User: The target is an EfeO-type cupredoxin-like domain-containing protein from Nitrosomonadales. Its site is mostly loops, with greasy rings beside charged side chains, so how does a nanobody cover the former while satisfying the latter?

Target: MKISLLLLTWAYLGLVTISMTVSAAPNEISREQQARKPITVTIDAFQFQPDEIMIKRGQSIIFINKDEVPHTVTPDKNRHFIPSGIIKGGEQHEVLFESVGVQDYSCDFHPSMRGRVIVK

Starting nanobody: QVQLVESGGSLVQPGGSLRLSCAASGRTSLIKVIGWFRQAPGKEREFVAAIKWSDGSTNYADSAKGRFTLSRDNTKNTVYLQMNSLKPDDTAVYYCAADPIGDNVEDRRSYAYWGQGTQVTVSS

This is the structural model for those sequences.
């Protein structure tokens, strides 16, 4: 009888403490969600808006194409991120930035369309 | 990076004919398809005809089949749209466009480069 009661109490307290530690830190959850939350760049009138942005390593940017023509998000000189590929009008593409540093990019179809991501 | 210039738009009578031209310049090696689109007042831009650069194969909207013929001059990066048996419903601004993707010749969202348009008016 003593061993069964102790095992039940110990398992119940263990589950409650694990559950409370996971749920007791709203700021920690918000900080983790913010660190992984995508940021948006709009492609409109043949421009990246904003055309310069600062993010943390491991954050993503969603590029939303509001033009009717297709665009790309392509790294300029060094391949610091995986290019978006083709983003047709009305479509979007998420780009993950893993490398620290300045990431200059342009559109393959419209080379005067330029942008910059500063990854810290 | 690719420039397109349309010409040949005019006023014609019903049943008449007209030939549109589209001259491509710049980085023409990017071109996989040249297409013609049209936009009547108050309507969306719609597909008319396309020609694949690699093999010269053509595709026509139902409204154009049997009346319009798309051809190219391989040596001059120029495409021609011959329009016969013109109807008042053919009245529109006609746009030449270049597609560097080639996945769906009728999808206007594949066309990265567009001309300024040339007006075609079919009226008595």

Reply: The starting model relies on CDR3, which lies against target P70, I86, F109 and H110 and forms salt bridges with target K88 and E91. Every structure and binding effect here is computed, not measured. Numbering runs sequentially along each chain, with no antibody scheme, and all edits are to the binder.

User: Should the L30I variant be considered a downgrade from the start?

Reply: Yes, a large predicted downgrade. Binder L30 in CDR1 has no stable target contact, yet its isomer leaves the complex without a reliable pose. The contacts don't explain why.

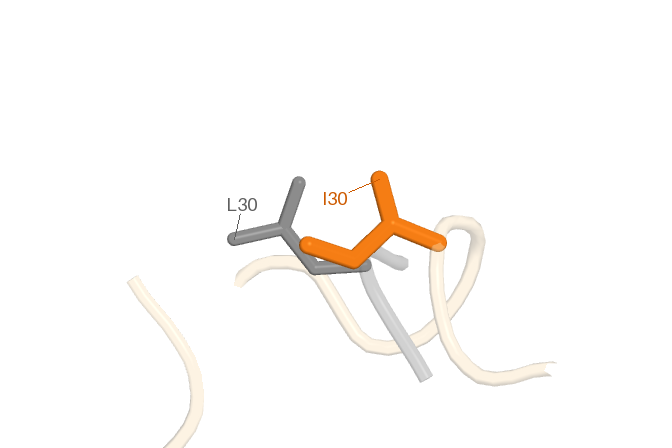
L30I, with no target residue near enough to draw; close-ups show old side chains gray, new ones orange and target residues blue. Throughout, dashed lines are the polar contacts of just the one model drawn; the discussion ignores those that don't recur across predictions.

User: Can I order D107G without worrying about losing binding?

Reply: No, predicted binding drops sharply. Glycine removes this CDR3 residue's salt bridge to target K88. Binder R109 also leaves that lysine and hydrogen-bonds to the backbone of target G89, while binder Q1 loses target P111. Added loop flexibility may contribute.

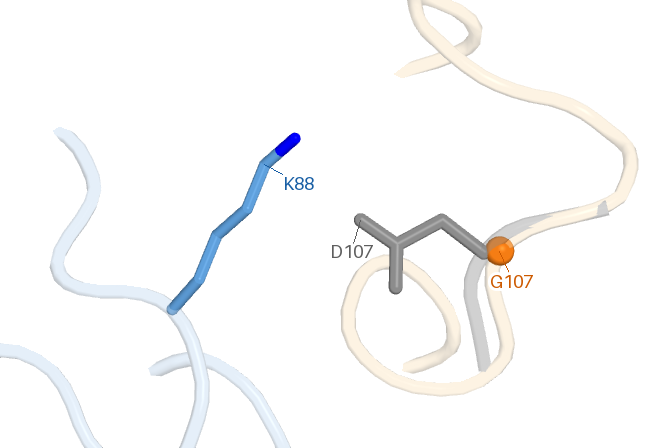
D107G beside target K88.

User: Would the binder bind better or worse after I101L and R108H?

Reply: Much worse, the prediction says. In CDR3, I101 rests on target P70 and I86, and R108 grazes target E68. The variant has no dependable pose, and either edit could be responsible.

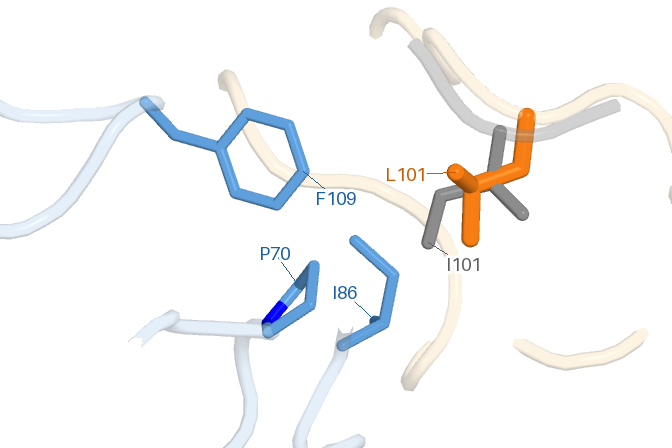
I101L with target P70, I86 and F109.

User: What's the binding outcome of R108K?

Reply: A large predicted reduction, with no convincing pose. Lysine keeps the charge, so arginine's shape or hydrogen bonding may matter, though its faint contact with target E68 hardly explains this.

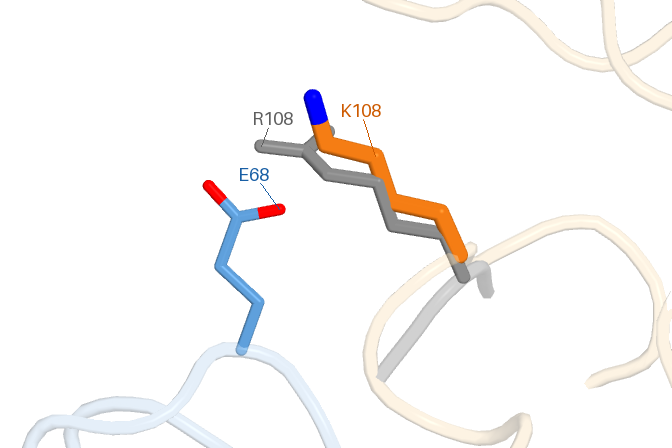
R108K overlaid on the earlier pose, near target E68.

User: Is R109E with A112Y an improvement or a regression?

Reply: A severe predicted regression, leaving the pose uncertain. Binder R109 lies against target K88 despite their like charges and pairs with target E91, which glutamate could repel. Binder A112, also in CDR3, sits against target P70 and F109, its backbone hydrogen-bonded to target H110. The two effects aren't separable here.

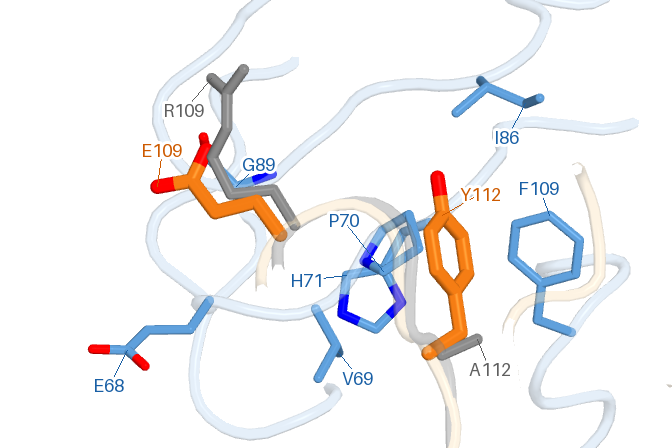
R109E and A112Y overlaid on the earlier pose, among target P70, I86, G89 and F109.

User: Is the version with R27M and N104D a better binder?

Reply: Yes, it is predicted to be better and becomes the running best. In CDR1, R27 has no steady contact, whereas M27 settles on target P111 as binder Q1 leaves it. Methionine plausibly suits that nonpolar ring. CDR3 position 104 makes no lasting contact either way, but neither edit is tested alone.

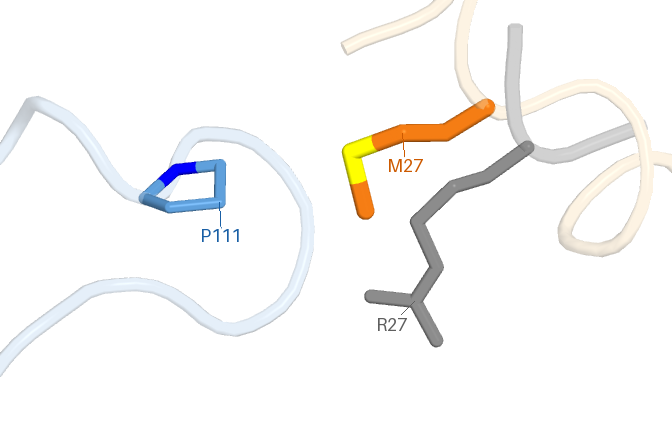
R27M beside target P111.

User: Should A112Y alone be considered a downgrade from the running best?

Reply: Yes, a steep one in the model, with no trustworthy pose. Alanine's methyl group fits against target P70 and F109, probably leaving no room for a tyrosine ring.

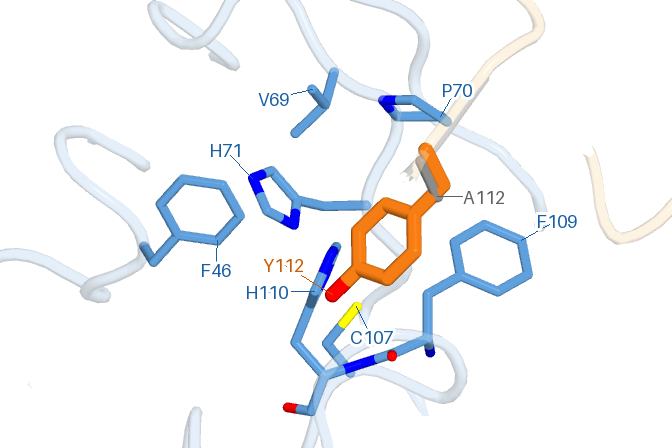
A112Y overlaid on the earlier pose, among target P70, F109 and H110.

User: Can I order L30I with V33A without losing binding?

Reply: Yes, binding is expected to improve, and both edits join the running best. Where L30 had no steady partner, I30 meets target F109. CDR1 position 33 stays off the target. Since L30I alone fared badly in the starting design, its value seems to depend on context, perhaps room made by A33 or the earlier edits.

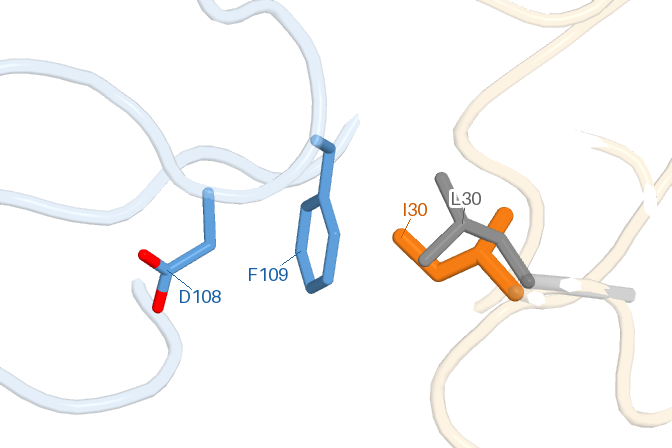
L30I near target D108 and F109.

User: Better or worse after Y111F and Y113R?

Reply: Far worse, by prediction, and the pose becomes unreliable. In CDR3, Y111 only brushes target V69 and P70, while Y113 lies on target F109 and H110 and hydrogen-bonds to the former's backbone. Both hydroxyls disappear and a positive charge arrives, so the cause is ambiguous.

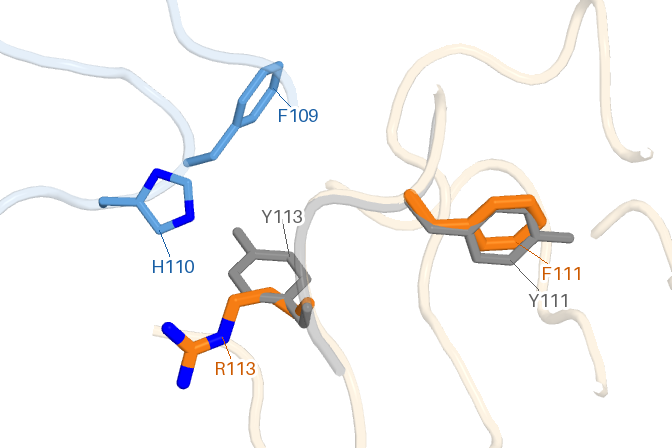
Y111F and Y113R with target F109 and H110.

User: What's the binding outcome of I30V?

Reply: A predicted reduction. Valine, one carbon shorter, apparently cannot reach target F109. Binder M27 also loses target P111, binder Y113 loses target H110, and binder Q1 shifts from that histidine to the proline.

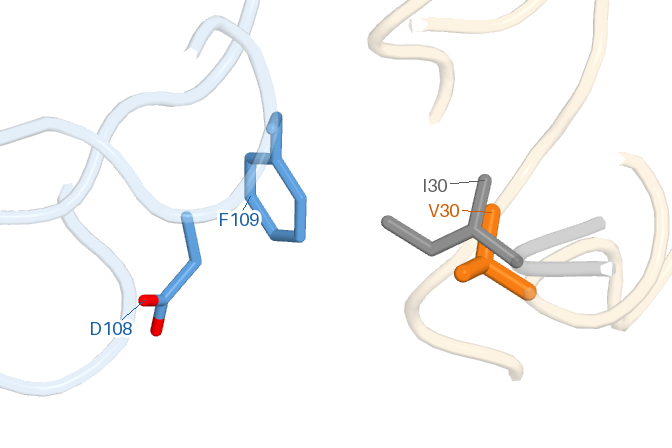
I30V near target D108 and F109.

User: Is S110A an improvement or a regression?

Reply: A large computed regression. This CDR3 serine hydrogen-bonds to target K88, whereas alanine merely skims it and target P70. Binder R109 gains contact with target G89, but binder Q1, M27 and I30 lose their packing, suggesting the hydroxyl helps position the whole nanobody.

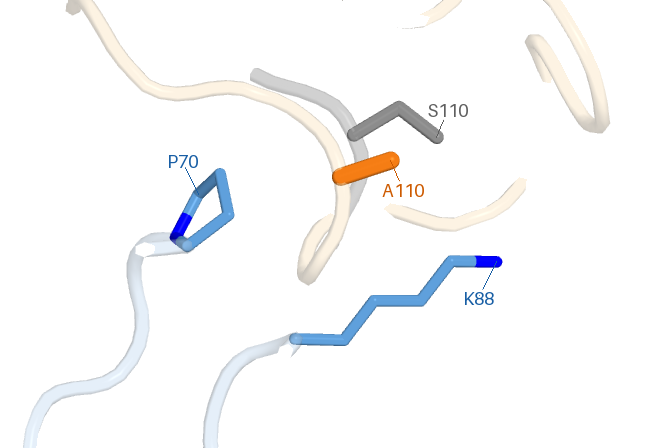
S110A with target P70 and K88.

User: Is the Y113L version a better binder than the running best?

Reply: No, it is modelled as much poorer. Leucine gives up the hydrogen bond and scarcely reaches target F109 and H110. Binder Q1 and I101 lose contacts with those rings too. Hydrophobicity alone seems insufficient here.

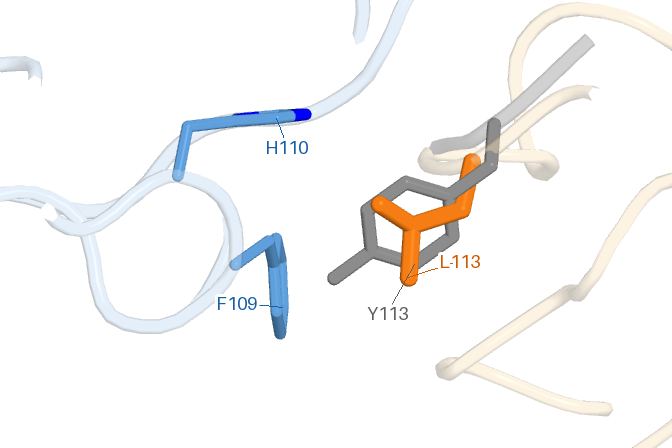
Y113L with target F109 and H110.

User: Should I30R with R109Y be considered a downgrade?

Reply: Yes, a major predicted downgrade, without a credible pose. One edit puts a charge where isoleucine meets target F109, and the other replaces the arginine that pairs with target E91 with a bulky ring. Either could be at fault.

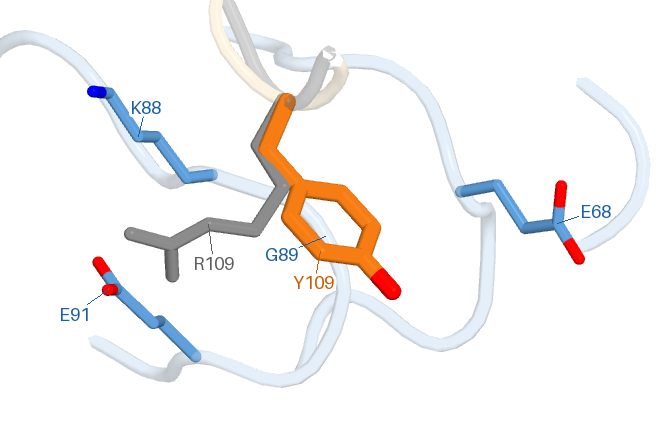
R109Y overlaid on the earlier pose, near target K88, G89 and E91.

User: Can I order D107S with R109L without losing binding?

Reply: Yes, predicted binding holds about steady, so the running best stays. The salt bridges to target K88 and E91 both go, but binder L109 still lies against the lysine, now without like-charge repulsion. That relief may offset the losses. Evidently neither bridge is indispensable, so the trouble with D107G may owe something to glycine itself.

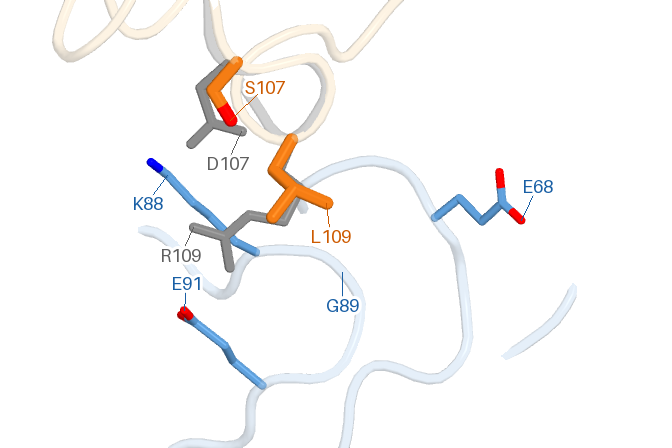
D107S and R109L with target E68, K88, G89 and E91.

User: Better or worse after D103W and S110V?

Reply: Much worse in the prediction, with no settled pose. CDR3's D103 forms a salt bridge with target K88, and binder S110 hydrogen-bonds to it. Two hydrophobic replacements probably leave that charge poorly satisfied, though their shares are unknown.

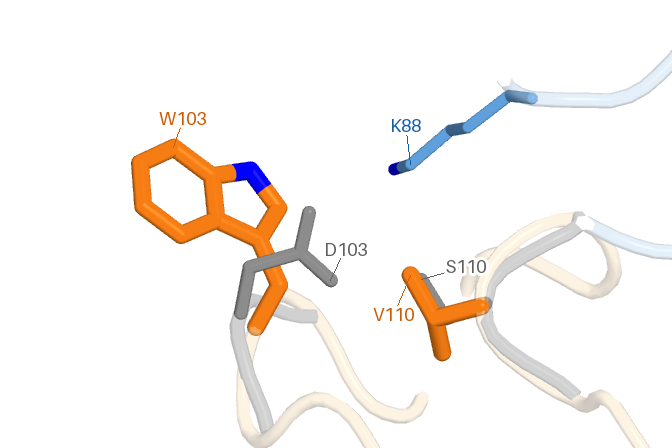
D103W and S110V overlaid on the earlier pose, around target K88.

User: What's the binding outcome of Y113D?

Reply: A predicted improvement, making this the running best. Aspartate trades tyrosine's ring packing and its bond to the target backbone for a hydrogen bond to target H110. Binder Q1 gains a backbone-to-backbone hydrogen bond with target F109, while binder I101 loses touch with that residue. Given the leucine result, a well-placed polar partner seems to matter more than bulk.

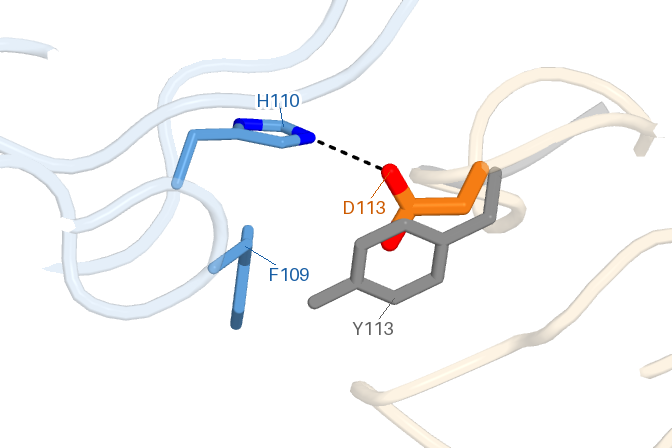
Y113D with target F109 and H110.

User: Is I30L with P100H an improvement or a regression?

Reply: A predicted regression. Binder L30 only grazes target D108 and F109, loosening isoleucine's packing. In CDR3, histidine touches target F109 as proline did, but binder Q1 loses its backbone hydrogen bond. Neither edit is isolated.

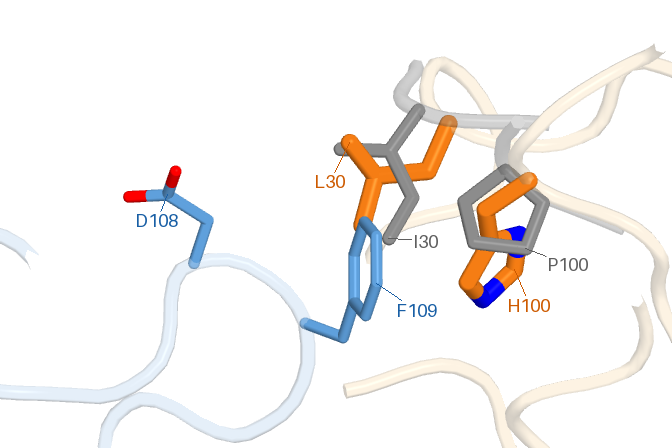
I30L and P100H near target D108 and F109.

User: Is the version with S110H and Y111G a better binder?

Reply: No, it is predicted to be far poorer, with no clear pose. Histidine replaces the small serine bonded to target K88, and glycine removes a ring that lightly touches target V69 and P70. Crowding or a floppier loop could explain it.

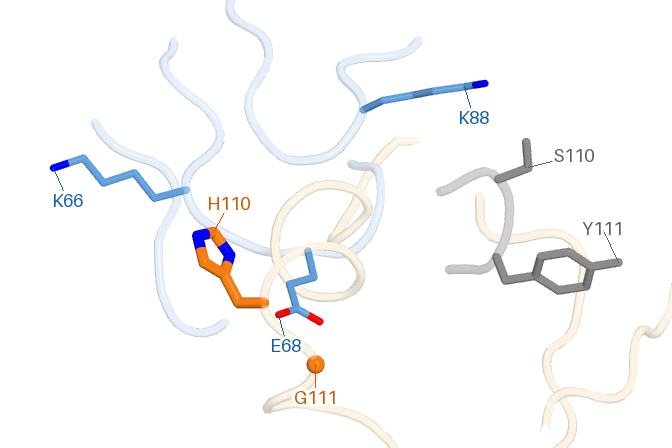
S110H and Y111G overlaid on the earlier pose, near target K66, E68 and K88.

User: Which design is best overall?

Reply: The one carrying R27M, L30I, V33A, N104D and Y113D. It is predicted to bind far better than the start, with a confidently modelled interface.

Final nanobody: QVQLVESGGSLVQPGGSLRLSCAASGMTSIIKAIGWFRQAPGKEREFVAAIKWSDGSTNYADSAKGRFTLSRDNTKNTVYLQMNSLKPDDTAVYYCAADPIGDDVEDRRSYADWGQGTQVTVSS

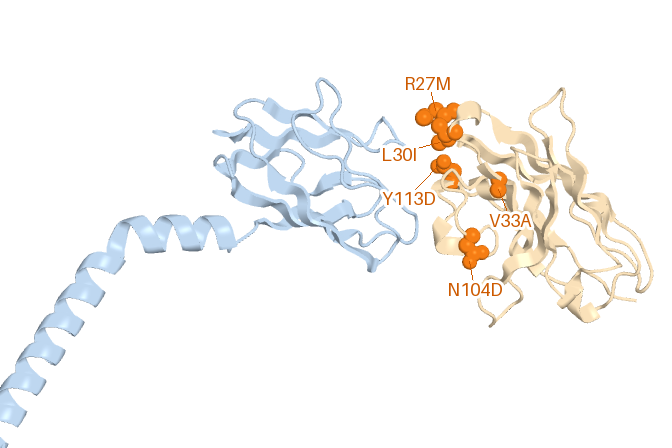
The final complex, with the target pale blue, the binder pale orange and side chains that differ from the start as orange spheres.

User: So what does this target want from a binder?

Reply: The predictions favor nonpolar cover for its exposed rings: binder M27 on target P111, binder I30 (alongside A33) and P100 on target F109, binder I101 on target P70 and I86, and a small A112 against target P70 and F109.

They also favor precise polar partners. Binder D113 and the A112 backbone bond to target H110, and the backbone of binder Q1 bonds to target F109. Target K88 is met by the hydroxyl of binder S110 and by binder D103 and D107, while binder R109 pairs with target E91, though D107 and R109 can be exchanged together for serine and leucine.

The models argue against bulk at binder position 112, losing the hydroxyl at 110, leucine at 113, valine at 30 and glycine at 107. Even a conservative swap at the lightly contacting binder R108 is predicted to be costly.